The target is fructose PTS transporter subunit IIA from Abiotrophia.

Target sequence: MLLSNDAIYFNQTLTSQAAVFDFLAKQAVTLGIATDAGAVLASLQEREALGTTGMMDGFAIPHAKDASIKEAKVLILKLTSGIDWQSMDGQAIDFIFCLMIPDSQAGTTHLKLLSLLARLLMRQPVKQALKEAQSPQAILHVLAQELES

Starting binder sequence: SVKEEIKSKLRQYVAAIFGFYLPSIKSRELRRVYEEFLRSIGEGDTDKLEELVDRLERMSERYVREGLISEEVLEEIEDMLDDMRGLIERLRQ

Computed backbone of the complex, before any changes:
């Protein structure tokens, strides 16, 4: 499933983008989503080098596309304090949607997911609910209402 | 205010288009359009914003013809630009 409780992480003591990418790449392997954490990490870094994935209001949507990724998944990380991401509005990032995309998924799936997430984050009540959420279930509730409709 | 909410949404559309759908395009022309978008949103210059939306659409169509982005990327950009046109109309009124 694209979203799951075990892919949502709270209260991590991560203080840099590099630490976040390393953590997420390792978790992709731990969850069985990917087979090569180094390849996932490199893909995240290569994407970020094209331009920041830090959007507005403390949200970032980094993404990896790699042959070692075996299923599409969204890993969510909510930090207790923001970290520098050179985001487009200059704000520190404390809420991360990390998209894991198999190379074999041709075409439009990740583009549509990026569009859906970007549009969700244009809605103030959605942003507020995500920022106030205190459990993976609360985050899934907000996202399920928007992603399954 | 309603106008500041509209400007905030316009900034988020700009961020999505440039950050997610055009990050691989490294051109001075595209960088200038990005900067003009942000300035024109801040000023509330709806005539310039309409011009910039039309210009970005033509540039994106060109990028498809040049093989720099896919038809699918263009479709997502066009959908977002159409949403922005609606917001610009609301900002004008």

All structures and outcomes here are computed, so each change in binding is a prediction rather than a measurement.

The first step makes the replacements G19Y and M80H in the binder, and is predicted to weaken binding greatly. In helix 1, Y19 keeps glycine's backbone hydrogen bond to target R47 and adds packing against target T52 and M88. In helix 4, however, H80 only grazes target S115, where methionine packed, and binder Y21 and E72 lose contacts. Either replacement could be responsible, and neither is kept.

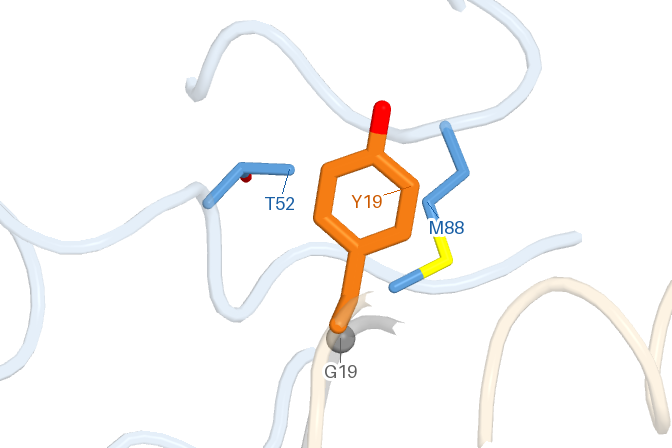
G19Y beside target T52 and M88, with the old side chain in gray, the new one in orange and target residues in blue. Dashes in these pictures mark polar contacts in a single prediction; the text counts only contacts that most of the models share.

A15Q with F20Y ranks about the same as the start. Q15 reaches target M56 as well as M88. Y20 trades phenylalanine's contact with target H63 for packing and a backbone hydrogen bond at T53, while staying against M55, I61, L114 and A118. The new polar groups bring no net gain, so the start remains the working design.

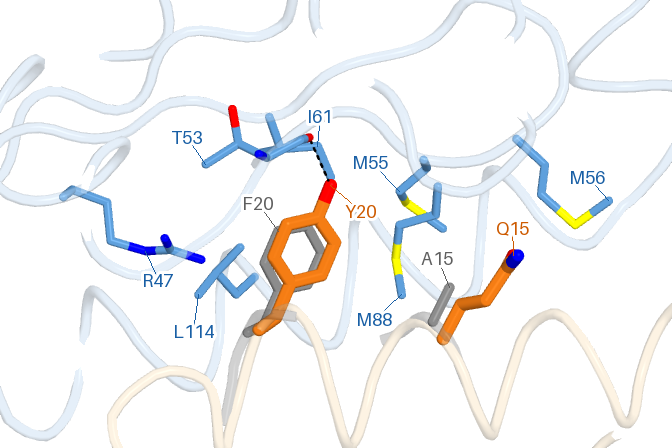
F20Y and A15Q with target R47, T53, M55, M56, I61, M88 and L114.

Next come A15R and V73K, which rank far worse and are dropped. The original residues pack against target M88 and L111, respectively. Long, charged side chains may suit these greasy spots poorly, but the variant cannot be placed on the target with confidence, leaving that explanation untested.

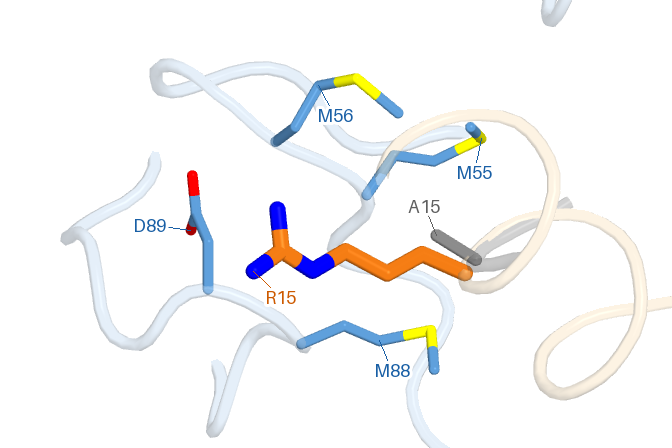
A15R with target M55, M56, M88 and D89.

A15G alone is predicted to impair binding and is not kept. Without alanine's methyl group, position 15 scarcely reaches target M88, and binder Y34 loses that methionine too. Even a small nonpolar contact seems useful here, although glycine may also loosen the helix.

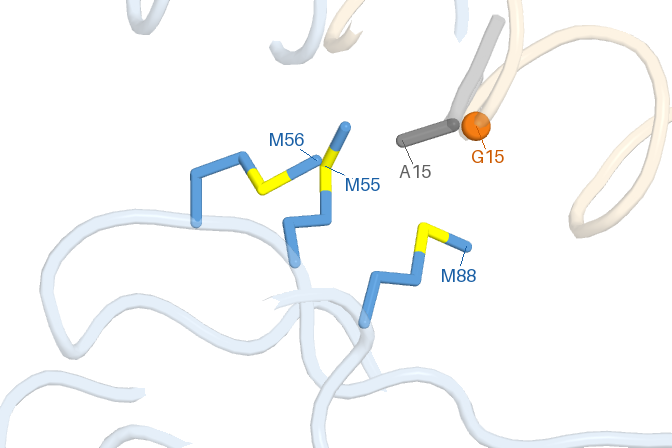
A15G with target M55, M56 and M88.

Pairing A15F with V73A is predicted to strengthen binding, and this becomes the working design. Where alanine met only target M88, F15 spreads across M55, M56, M88 and D89. Flexible methionines mold well around an aromatic ring, which plausibly outweighs A73 all but losing valine's contact with target L111. The two effects are not separated, however.

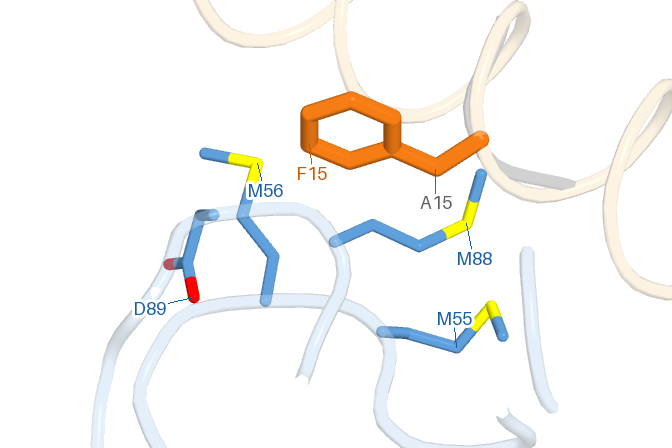
A15F with target M55, M56, M88 and D89.

Q12F and E72R together rank far worse, and both are discarded. F12 extends glutamine's packing on target M56 and M122 to M55, A118 and L121. R72 packs on target L111, which glutamate hardly reached, but brings a positive charge close to target K112. That repulsion could mask any benefit from the ring.

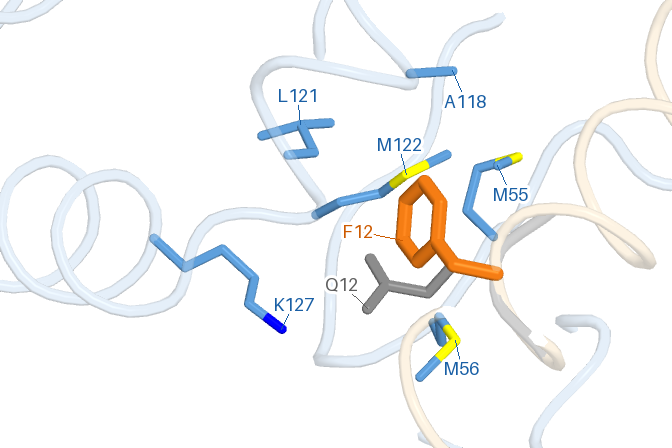
Q12F with target M55, M56, A118, L121, M122 and K127.

With Y21L and K26P, binding is predicted to weaken. L21 still packs on target L111 but has no hydroxyl to replace tyrosine's hydrogen bonding to the backbone at L111 and S115. In the binder's loop, P26 gives up lysine's hydrogen bond to the backbone of target L50. Packing gained elsewhere apparently fails to compensate, and the working design stands.

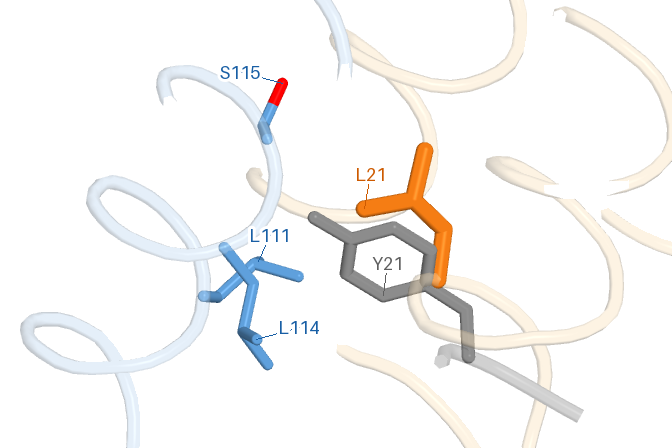
Y21L with target L111, L114 and S115.

F20W by itself is predicted to impair binding severely and is set aside. Tryptophan occupies much the same site as phenylalanine, against target M55, I61 and L114, exchanging H63 for A118. The larger ring may fit awkwardly in this pose, but so modest a change in contacts does not explain the size of the loss.

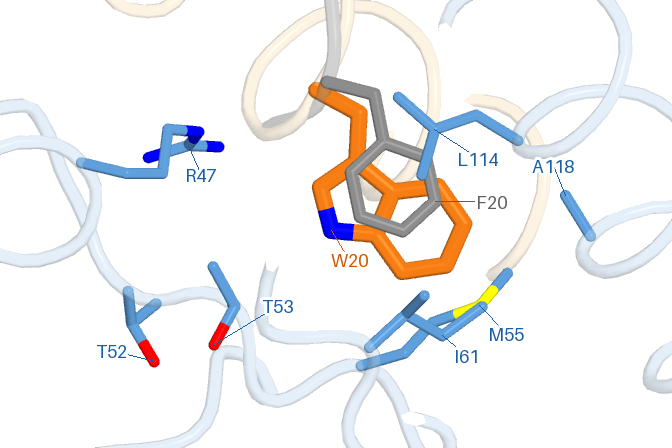
F20W with target R47, T52, T53, M55, I61, L114 and A118.

The next step, Q12W with E76I, ranks better, and both replacements enter the working design. W12 keeps glutamine's contacts with target M56 and M122, adds M55 and L121, and hydrogen-bonds to D57. Tryptophan suits such a site by offering both a broad nonpolar face and a hydrogen-bond donor. I76 loses glutamate's hydrogen bond to target S115 but packs on L111 as well as K112. Either or both may supply the gain.

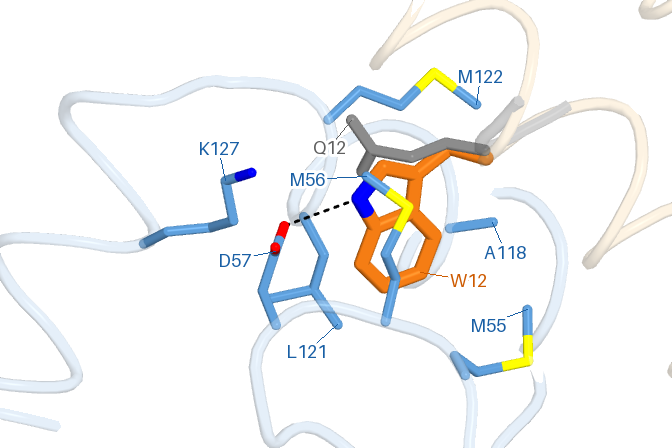
Q12W with target M55, M56, D57, A118, L121, M122 and K127.

F20I leaves predicted binding essentially unchanged and is not adopted. Isoleucine holds on to target M55 and L114 but loses I61 and H63, while binder P23 picks up target L50. An aromatic ring at position 20 therefore seems dispensable in this pose.

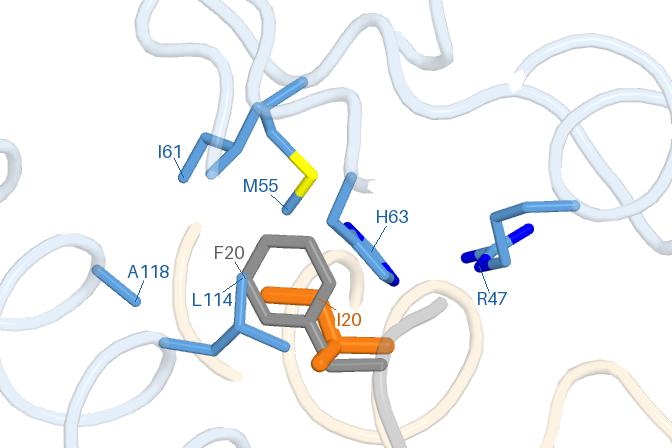
F20I with target R47, M55, I61, H63, L114 and A118.

Combining K9R and F15W ranks far worse, so the working design stays as it is. Lysine just brushes target M122, and R9 makes no lasting contact. W15 trades target M55 for D89, while binder W12 loses its hydrogen bond to target D57 and engages A118 instead. The bulkier ring at 15 may displace its neighbor, though K9R could also contribute.

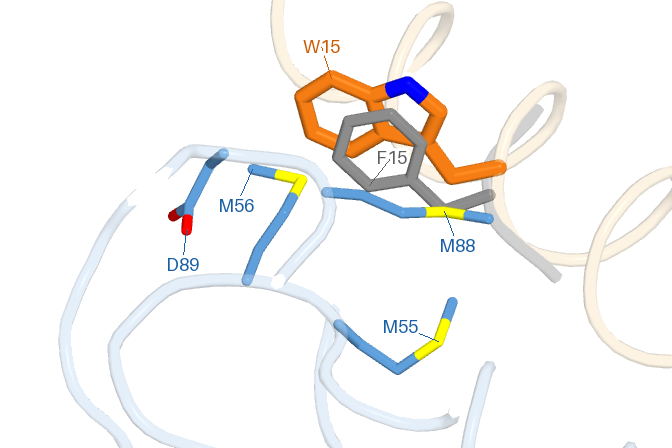
F15W with target M55, M56, M88 and D89.

K9L with I76G is predicted to weaken binding sharply and is rejected. L9 packs more fully on target M122 than lysine does, but G76 abandons L111 and K112. Binder Y21 also loses its hydrogen bonds to the target backbone, and Y34 leaves target M88. Removing the side chain at 76 probably undermines the neighboring interface and may destabilize helix 4.

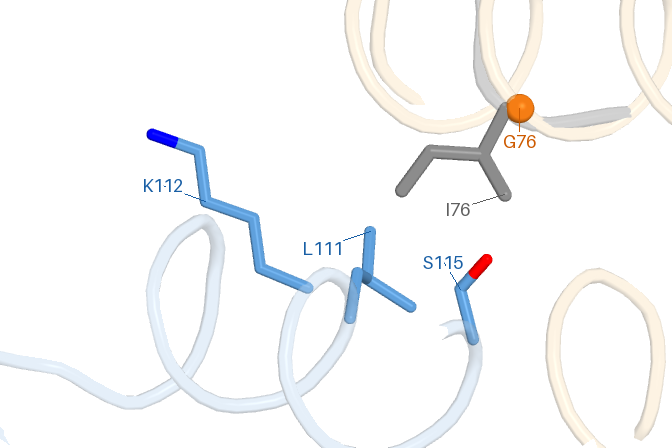
I76G with target L111, K112 and S115.

F20W is now tried again, with W12 and I76 in place. It is predicted to improve binding and joins the working design. The binder shifts on the target, and W20 leaves phenylalanine's site at M55, I61, H63 and L114 to pack on G107, H110 and L111, hydrogen-bonding to the backbone at A106 and G107. Binder R11 gains target M56 and M88 as F15 leaves them, K9 settles on target M122, and W12 loses its bond to D57. The replacement that ranked far worse earlier now finds a different site, apparently made accessible by the intervening changes.

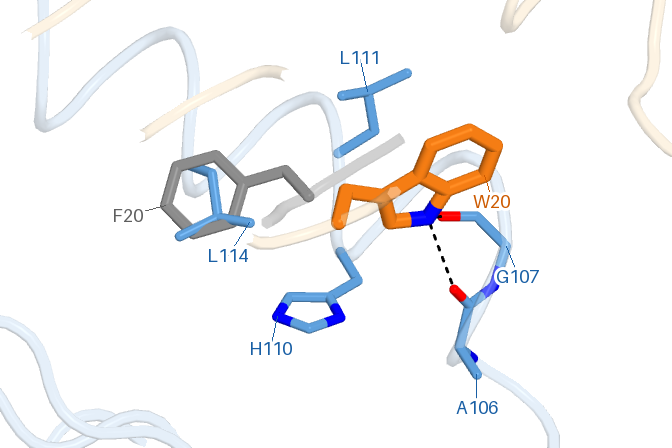
F20W with target A106, G107, H110, L111 and L114, the old binder overlaid on the new pose.

For K9R with A73Q, the prediction is much weaker binding, and neither is retained. R9 packs on target M122 as lysine does. Q73 presses on target L111, which alanine only skims, and binder Y13 loses its hydrogen bond to target R119. A polar amide against leucine may be unfavorable, but K9R has now appeared in two poor variants, so the cause is uncertain.

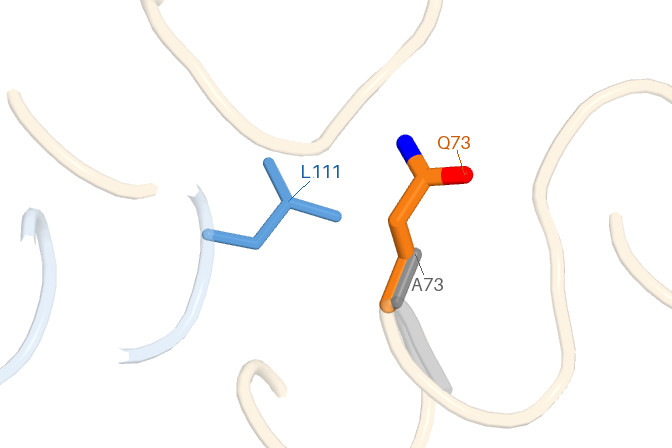
A73Q with target L111, the old binder overlaid on the new pose.

R11K and E72Y rank far worse and are left out. K11 keeps target M56 but loses M88. Y72 still packs on target T108 but cannot form glutamate's salt bridge with K112. The pose moves again, drawing binder W12 off target I61 and A118. As with E72R, losing the acid is a plausible cause, though neither replacement at 72 is tested alone.

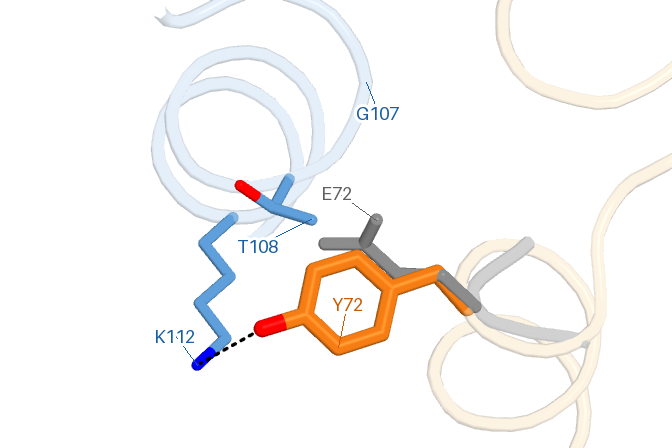
E72Y with target G107, T108 and K112, the old binder overlaid on the new pose.

R11Y with I76E makes little difference to the ranking and is not carried forward. Y11 covers target M56 and M88 just as arginine does. E76 preserves isoleucine's packing and adds a hydrogen bond to target S115 and a salt bridge with R119, while binder Y13 loses its own hydrogen bond to R119. The gains and losses may simply cancel.

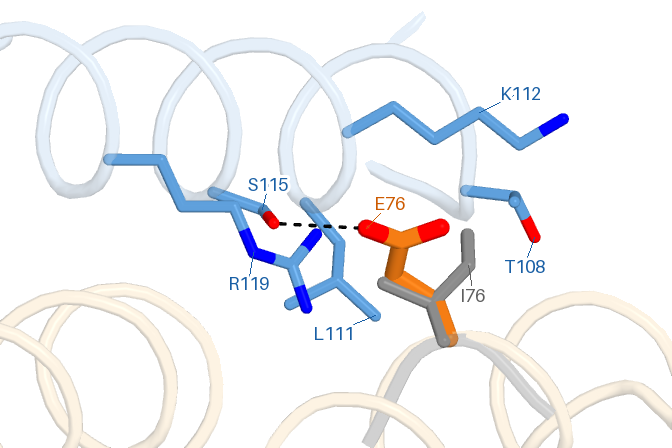
I76E with target T108, L111, K112, S115 and R119.

The best design overall carries Q12W, A15F, F20W, V73A and E76I. It ranks far better than the start, and its interface is predicted with confidence.

Final binder sequence: SVKEEIKSKLRWYVFAIFGWYLPSIKSRELRRVYEEFLRSIGEGDTDKLEELVDRLERMSERYVREGLISEEALEIIEDMLDDMRGLIERLRQ

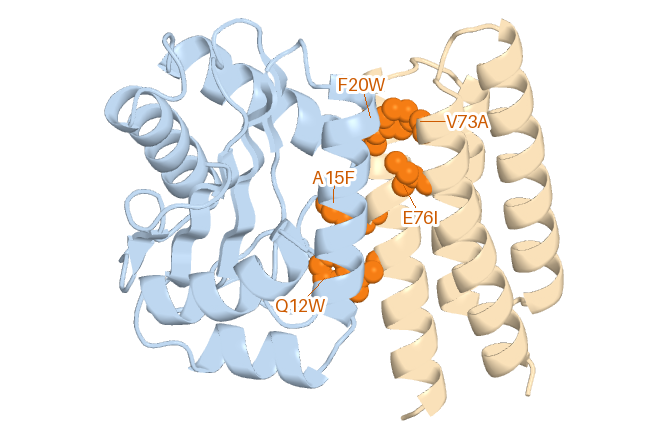
The final complex, with the target in pale blue, the binder in pale orange and side chains that differ from the start as orange spheres.

The predictions favor a binder whose helix 1 lays aromatic side chains across this target's methionine-rich surface. In the final pose, binder W12 covers target M55, M56, F59, I61, A118, L121 and M122. Binder F15 takes over the site at target M55, I61, H63 and L114 that F20 once held. Binder W20 packs and hydrogen-bonds around target A106 to L111, a benefit seen only with W12 and I76 present. Arginine or tyrosine at binder position 11 can cover target M56 and M88.

Along helix 4, the favored pattern is packing combined with complementary charge. Binder E72 and D83 pair with target K112 and R119, M80 rests on target S115, and position 76 accepts isoleucine or glutamate against target L111 and K112.

The predictions argue against glycine at binder position 15 or 76. With less certainty, because the evidence comes from paired replacements, they also discourage losing the acid at 72, long polar side chains at 73, arginine at 9, arginine or tryptophan at 15, and the pairs G19Y with M80H and Y21L with K26P. Extra contacts alone are a poor guide, since a side chain's predicted value depends on its neighbors and on the pose they allow.